Target, an Activator of Hsp90 ATPase homologue 1/2-like C-terminal domain-containing protein from Parvularculaceae (possibly a single domain): MQAFTWKLLLATPIDQVYDALATDRGRAKFWAERTEENNGVVRFYFPNGERCDAEIVAADRPLRFCIRYFDALTDFLLADVDGKTELTLKVNEAPAEDWLAAYAGWVSVLMNMKAVLDHGADLRNHDPGRSWDLGFVDN

Starting nanobody: EVKLVESGGGLVQPGGSLRLSCAASGSSFTFAAMGWYRQTPGKQRDLVADITALGRTNYGDSVKGRFTISRDNTKNTVYLQMNSLKPEDTAVYYCYGARRFSSKYWGQGTQVTVSS

The two are predicted to dock like this:
């Protein structure tokens, strides 16, 4: 399984970026329609009915949030840079069948994260019939 | 490792019925869509039916009214009830599970033969 890395610079302070990743309320704003965290597992609910149960591997607030997301080891590393946040996403062990989708899909999720956190704009269309499985980059 | 395993294929007389099942194992997620394609020798795979996780169905024209697709998300399993079978339904039936952005997982196929 081939690893990949993305980076994102956010004007949002590190504690707020961490909480956007690590709380049900935060994740619902950019990542999924909702999530439910129980006993170290986050259940993601997507518009098209897709679900994922992602085990939390590490939750070292505010520096690291790592989950096993769609079977891929998905590692968010945060650094404070003069009141801004540098986010590094490292993805390992993505299944070969999903690698291209994960690689491209994370760009969409990360850009929506920046739009929401830095600019208050949700880029998602929220339409169950217009989701990633049909090639829509904005859901 | 995610695996899709078909069952329920076989030989049946015209007018008969078969029920295909396909179970996904080794997955911590449900597929956005699951369904069936079929293939006869020398031809491309044709859509038979699919069903989204929210229950919306889509059928190939030649099977509408005769086939019914359903799924059980808790078992990550899709079913195809095939009624009023015809010789032209003879094919290898492939289960698939779709994820985001055109990602598809395929089963190994199960033979359905409709013959006297």
């Amino acid at each position: 399984m081939q690893a990949f890395t993305w980076k994102l610079l956010l004007a949002t302070p590190i504690d707020q970026v961490y909480d956007a990743l690590a709380t049900d309320r935060g994740r619902a704003k950019f990542w999924a329609e909702r999530t439910e965290e129980n006993n170290g597992v986050v259940r993601f609910y997507f518009p098209n009915g897709e679900r994922c149960d992602a085990e939390i591997v590490a939750a070292d607030r505010p520096l690291r949030f790592c989950i096993r997301y769609f079977d891929a080891l998905t590692d968010f590393l945060l650094a404070d840079v003069d009141g801004k946040t540098e986010l590094t996403l490292k993805v390992n062990e993505a299944p070969a069948e999903d690698w291209l989708a994960a690689y491209a899909g994370w760009v969409s999720v990360l850009m929506n994260m920046k739009a929401v956190l830095d600019h208050g704009a949700d880029l998602r269309n929220h339409d169950p019939g217009r989701s990633w499985d049909l090639g829509f980059v904005d859901n | 490792e995610v695996k899709l395993v078909e069952s329920g294929g076989g030989l049946v007389q015209p007018g008969g019925s078969l029920r295909l099942s396909c179970a996904a194992s080794g997955s911590s997620f449900t597929f956005a869509a699951m369904g069936w394609y079929r293939q006869t020798p020398g031809k491309q795979r044709d859509l038979v039916a699919d069903i989204t996780a929210l229950g919306r169905t889509n059928y190939g024209d030649s099977v509408k009214g005769r086939f019914t697709i359903s799924r059980d998300n808790t078992k990550n399993t899709v079913y195809l009830q095939m009624n009023s079978l015809k010789p032209e339904d003879t094919a290898v039936y492939y289960c698939y599970g779709a994820r985001r952005f055109s990602s598809k997982y395929w089963g190994q196929g199960t033979q359905v033969t409709v013959s006297s």

The site includes a target strand, Gly49 to Asp53, and nearby loops bearing Phe70, Asp71, Glu97, Asp98, Trp132 and Asp133, a mix of acidic and aromatic side chains. The binder's CDR1 pairs with the strand backbone to backbone, CDR2 rests against one end of it, and CDR3 reaches across the loops.

Every structure and binding effect described here is a computational prediction, not a measurement. Numbering is sequential along each chain and follows no antibody scheme. Residues are the binder's unless marked as the target's. Each mutant is made from, and compared with, the best design so far, and only favored mutants are carried forward.

## A32Y and S102T

What happens with A32Y in CDR1 and S102T in CDR3?

Result: The mutant is predicted to bind far worse. It has no reliable pose. Ala32 fits against target Glu50 and Asp133, where a tyrosine may lack room, while Ser102 only grazes target Asp133.

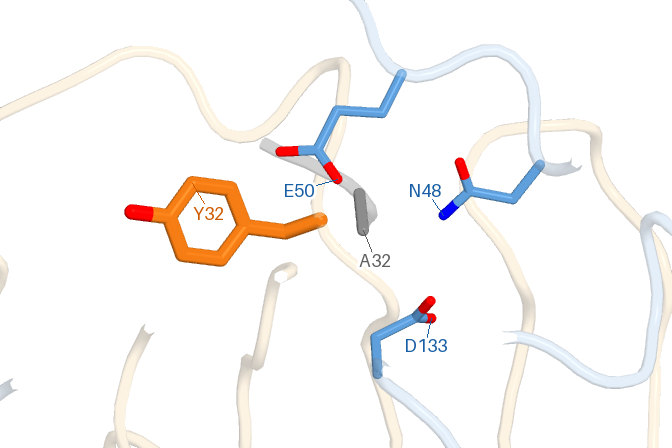
A32Y beside target Asn48, Glu50 and Asp133, with the old side chain gray, the new one orange and target residues blue. Dashes in these pictures mark polar contacts in a single prediction; the text counts only contacts that most of the models share.

## R99L and R100Y

How does replacing two CDR3 arginines, with R99L and R100Y, affect the design?

Result: The calculation disfavors it, and finds no dependable pose. Arg99 forms salt bridges with target Glu50 and Asp98, which leucine cannot make. Arg100's packing on target Trp132 may also be disturbed.

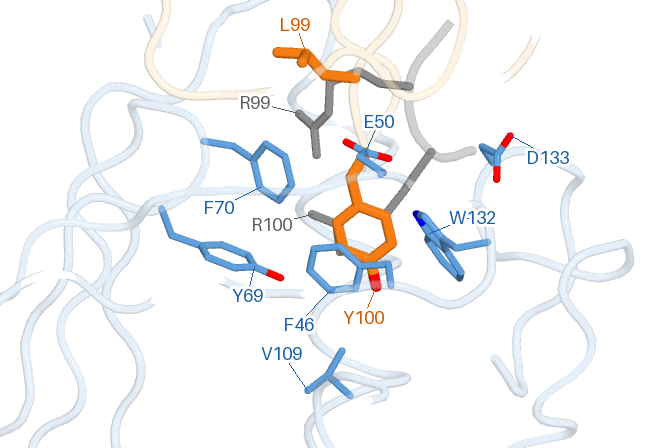
R99L and R100Y near target Glu50, Phe70 and Trp132.

## T30A and S103N

What do T30A in CDR1 and S103N in CDR3 do?

Result: They are strongly disfavored, leaving the binder's placement uncertain. Thr30 and Ser103 hydrogen-bond to the backbones of target Arg51 and Glu97, respectively. Alanine has no hydroxyl to offer, and asparagine may be too long.

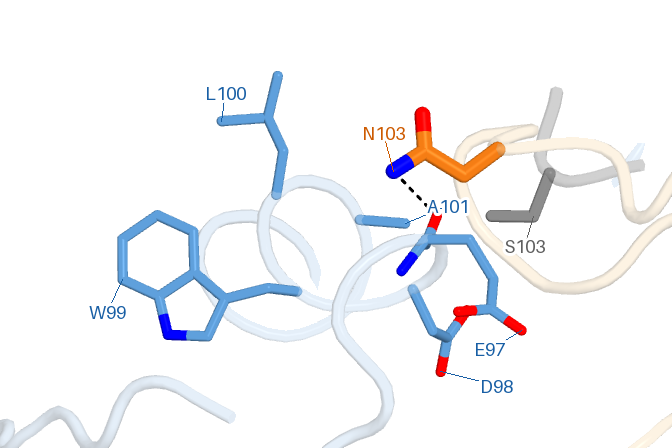
S103N beside target Glu97 and Asp98.

## T30W and R56L

How does T30W fare with R56L in CDR2?

Result: This pair is predicted to bind worse. No clear pose emerges. Arg56 only brushes target Gly129, so the likelier cause is trading Thr30's hydrogen-bonding hydroxyl for a bulky ring.

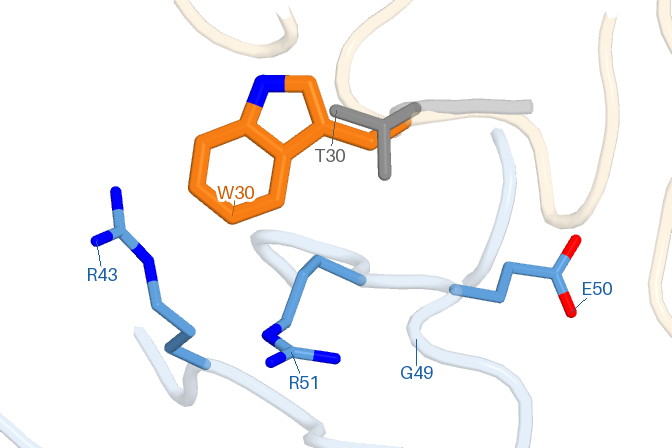
T30W beside target Gly49, Glu50 and Arg51.

## A98S and R100M

What follows from A98S and R100M in CDR3?

Result: The calculation favors the mutant, which becomes the best design so far. Position 98 makes no lasting target contact before or after, and Met100 lies against target Trp132 as arginine does. Uncharged methionine may suit that ring, but the contacts do not explain the gain.

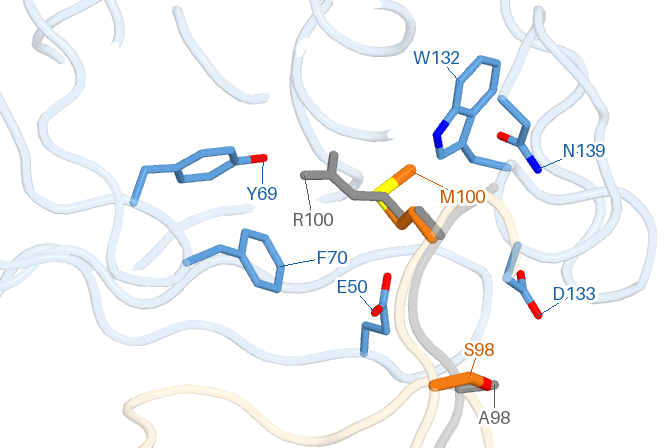
A98S and R100M with target Glu50, Trp132 and Asp133.

## F31Y and F101I

What if two phenylalanines change, through F31Y in CDR1 and F101I in CDR3?

Result: Predicted binding is worse. Either ring at 31 just skims target Glu50. Phe101 by now only grazes target Asp133, whereas Ile101 bonds to that residue's backbone and touches target Leu134. However, Met100 leaves target Trp132 and Ser103 loses a hydrogen bond to target Asp98, which may outweigh those gains.

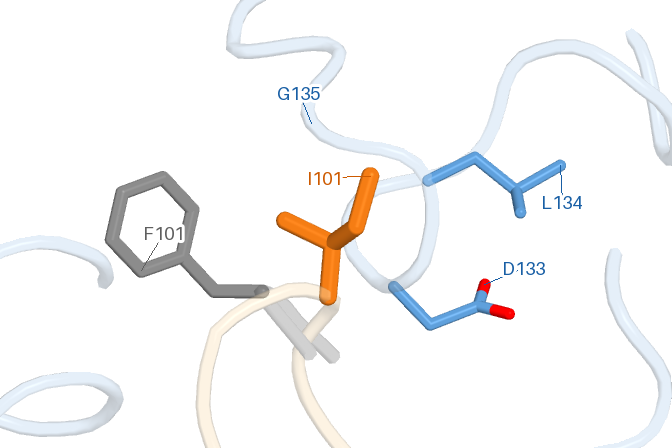
F101I near target Asp133, Leu134 and Gly135, with the old binder laid onto the new pose.

## F29Y and Y105P

How do F29Y in CDR1 and Y105P in CDR3 fare?

Result: The calculation strongly disfavors them and cannot place the binder reliably. Phe29 nestles against target Cys52, Phe70 and Asp71, where an added hydroxyl may not fit. Proline removes Tyr105's ring, which lies on target Glu97 and Asp98 and hydrogen-bonds to the latter.

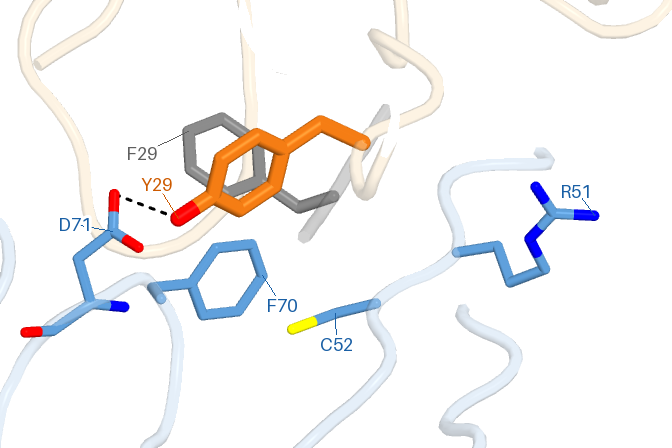
F29Y among target Cys52, Phe70 and Asp71.

## M100H and S102Y

What comes of M100H and S102Y in CDR3?

Result: The mutant is predicted to bind better, and both mutations are kept. His100 retains the packing on target Trp132, adds a hydrogen bond to it and reaches target Ala101. Ser102 has no stable contact, but Tyr102 rests on that same alanine and bonds to its backbone. Rings with polar groups seem to suit this patch.

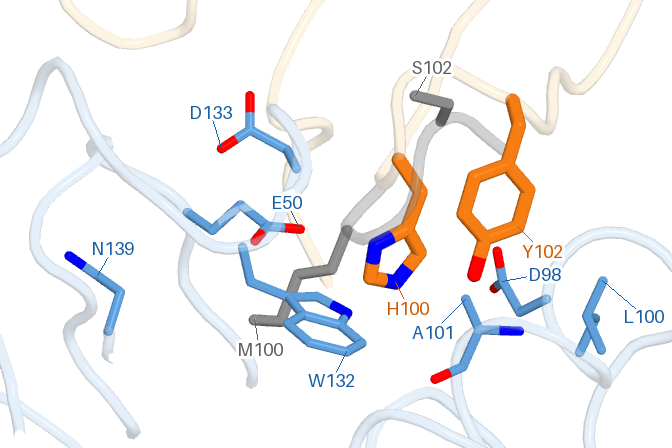
M100H and S102Y near target Ala101 and Trp132.

## F101P and Y105W

What do F101P and Y105W do in CDR3?

Result: They are favored by the calculation and carried forward. Trp105 extends tyrosine's packing to target Pro95, and its hydrogen bond goes to target Glu97 instead of Asp98. Ser103 gains packing on target Asp98. Pro101 gives up Phe101's current backbone bond to target Asp133 and packing on target Leu134 and Gly135, but may stiffen the loop.

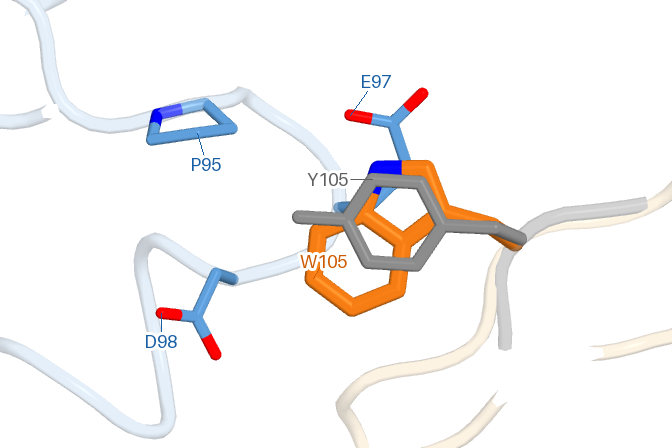
Y105W against target Pro95, Glu97 and Asp98.

## R99H and Y102W

How does CDR3 respond to R99H and Y102W?

Result: Predicted binding is much worse. Trp102 packs against target Leu100 and Ala101, where Tyr102 now has little contact. His99 hydrogen-bonds to target Glu50, but the salt bridges vanish and Ser103 lets go of target Asp98. The extra packing apparently cannot replace the charge.

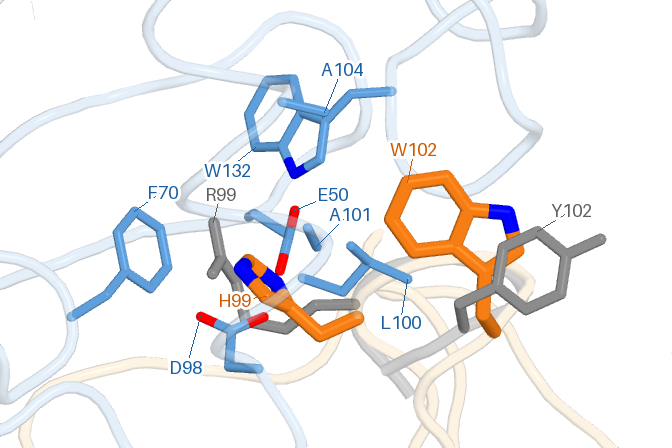
R99H and Y102W with target Glu50, Asp98, Leu100 and Ala101.

## S28T and R99Y

What about S28T in CDR1 with R99Y?

Result: The pair is strongly disfavored. Thr28 preserves serine's bonds to target Asp53 and Asp71, which points to position 99. Tyr99 hydrogen-bonds to target Asp98 but forms no salt bridge, and Ser103 again loses that aspartate.

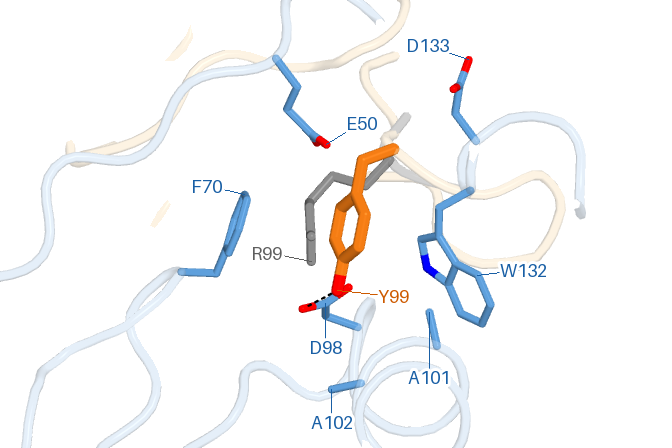
R99Y near target Glu50, Asp98 and Ala101.

## S28F and A32F

What happens when CDR1 takes S28F and A32F?

Result: The mutant is predicted to bind far worse. Phe28 keeps the backbone bond to target Asp53 but cannot hydrogen-bond to target Asp71. Phe32 adds contact with target Asn48, yet Ser103 stops packing on target Asp98, so the added bulk may shift the binder.

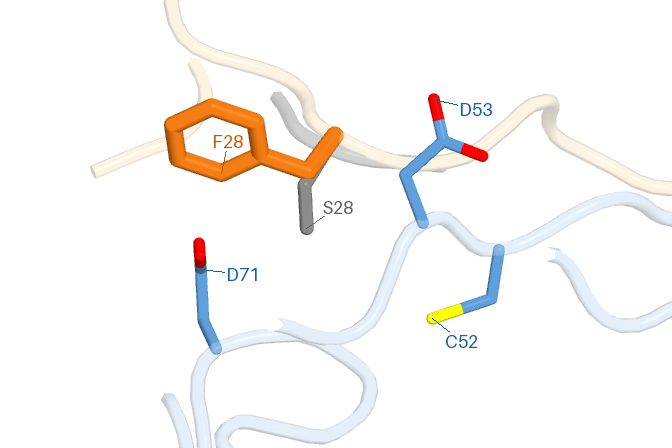
S28F beside target Cys52, Asp53 and Asp71.

## T30D and W105H

What is the effect of T30D and W105H?

Result: The calculation disfavors them. Asp30 keeps the backbone pairing with target Arg51 but loses threonine's side-chain bond, and brings negative charge to an acidic site. The smaller His105 hydrogen-bonds to target Asp98 but no longer reaches target Pro95. Ala32, Arg99 and Ser103 also lose contacts.

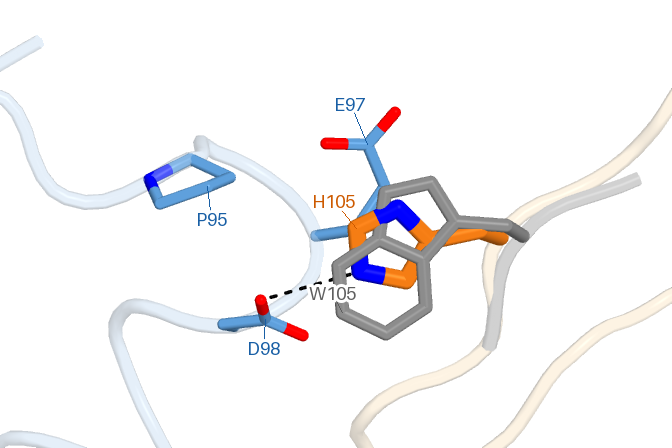
W105H beside target Pro95, Glu97 and Asp98.

## S27N and R99S

How does S27N in CDR1 fare with R99S?

Result: Predicted binding is far worse. Asn27 adds only a glancing contact with target Asp71. Ser99 hydrogen-bonds to target Glu50 but loses the salt bridges and the packing on target Phe70 and Asp98, probably the main cost.

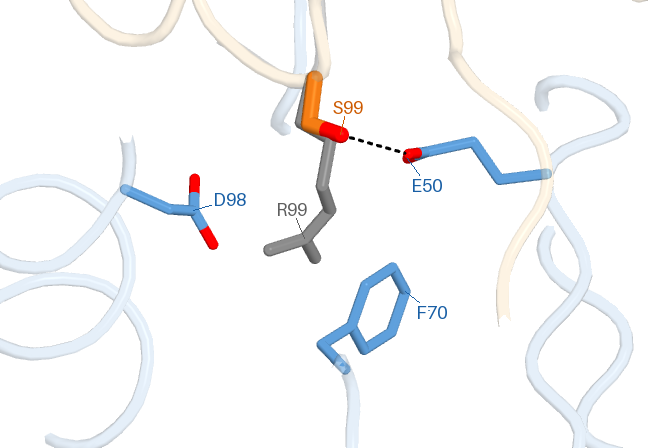
R99S with target Glu50, Phe70 and Asp98.

## F31G and Y102H

What do F31G and Y102H bring?

Result: The mutant is strongly disfavored, with no trustworthy pose. Phe31 only skims target Glu50, and Tyr102 target Glu97 and Leu100, so contacts explain little. Glycine may loosen CDR1.

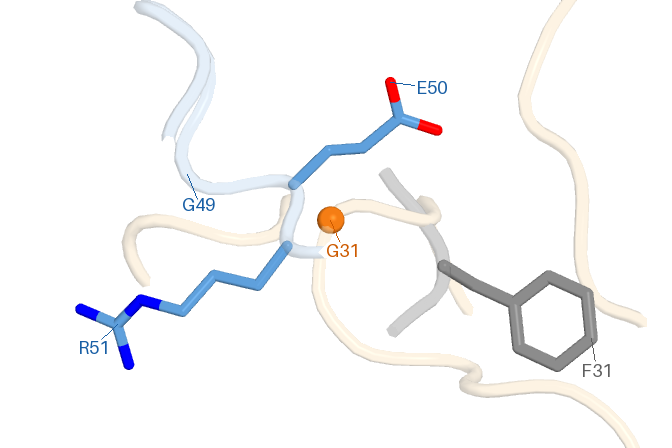
F31G near target Gly49, Glu50 and Arg51, with the mutant laid onto the earlier design's pose.

## R56H and P101G

What follows from R56H and P101G?

Result: The mutant is predicted to bind much worse, and its placement is uncertain. Arg56 and Pro101 only brush the target loop spanning Gly129 to Gly135. Swapping rigid proline for flexible glycine may cost CDR3 its shape.

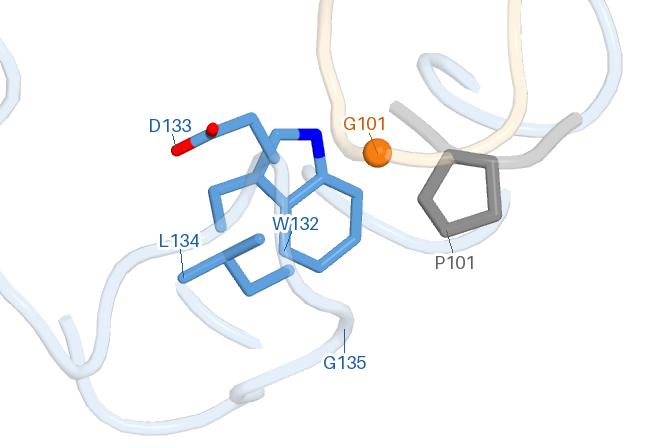
P101G near target Trp132, Asp133 and Gly135, with the mutant laid onto the earlier design's pose.

## S28Y and L54F

How do S28Y in CDR1 and L54F in CDR2 fare?

Result: The calculation strongly disfavors them. Tyr28 adds packing and hydrogen bonds at target Phe70 and Asp71, while Phe54 trades target Gly49 for Pro128. But Phe29 loses target Asp71, Thr30 its side-chain bond to target Arg51, and Arg99 its packing on target Asp98. The larger rings appear to displace established contacts.

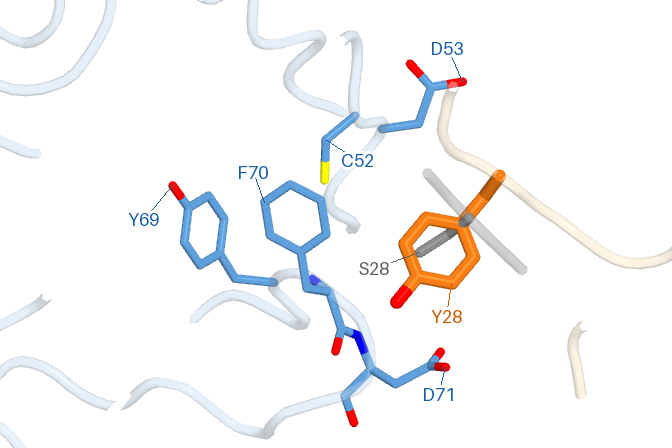
S28Y beside target Asp53, Phe70 and Asp71.

## The overall best design

Final sequence: EVKLVESGGGLVQPGGSLRLSCAASGSSFTFAAMGWYRQTPGKQRDLVADITALGRTNYGDSVKGRFTISRDNTKNTVYLQMNSLKPEDTAVYYCYGSRHPYSKWWGQGTQVTVSS

This design carries A98S, R100H, F101P, S102Y and Y105W, all in CDR3. It is predicted to bind far better than the start, with moderate confidence in the modelled interface.

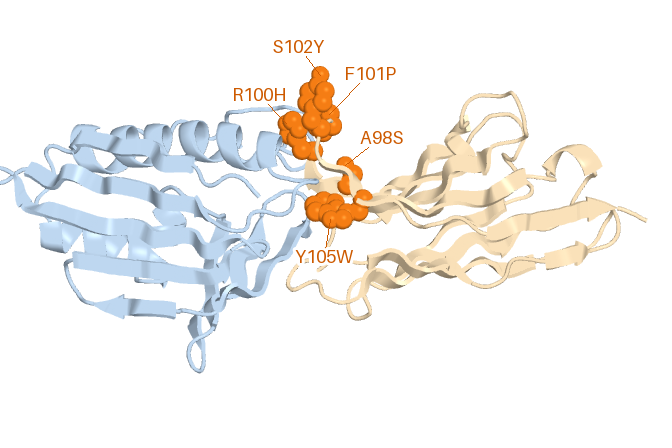
The final complex, target pale blue and binder pale orange, with side chains that differ from the start as orange spheres.

## What does this target want from a binder?

The mutations come in pairs, so preferences at single positions are inferences. In CDR3, the predictions favor Arg99 bridging target Glu50 and Asp98, and every mutant replacing it is disfavored. They also favor histidine at 100 against target Ala101 and Trp132, a small hydroxyl at 103, and a broad tryptophan ring at 105 over target Pro95, Glu97 and Asp98.

Along the target strand, they favor backbone pairing supported by the small hydroxyls of Ser28 and Thr30, with Phe29 against target Phe70, a compact Ala32 and an aliphatic Leu54. They argue against bulky rings at 28, 30 and 32, and against glycine at 31 or 101, where residues with little target contact may hold the loops in shape.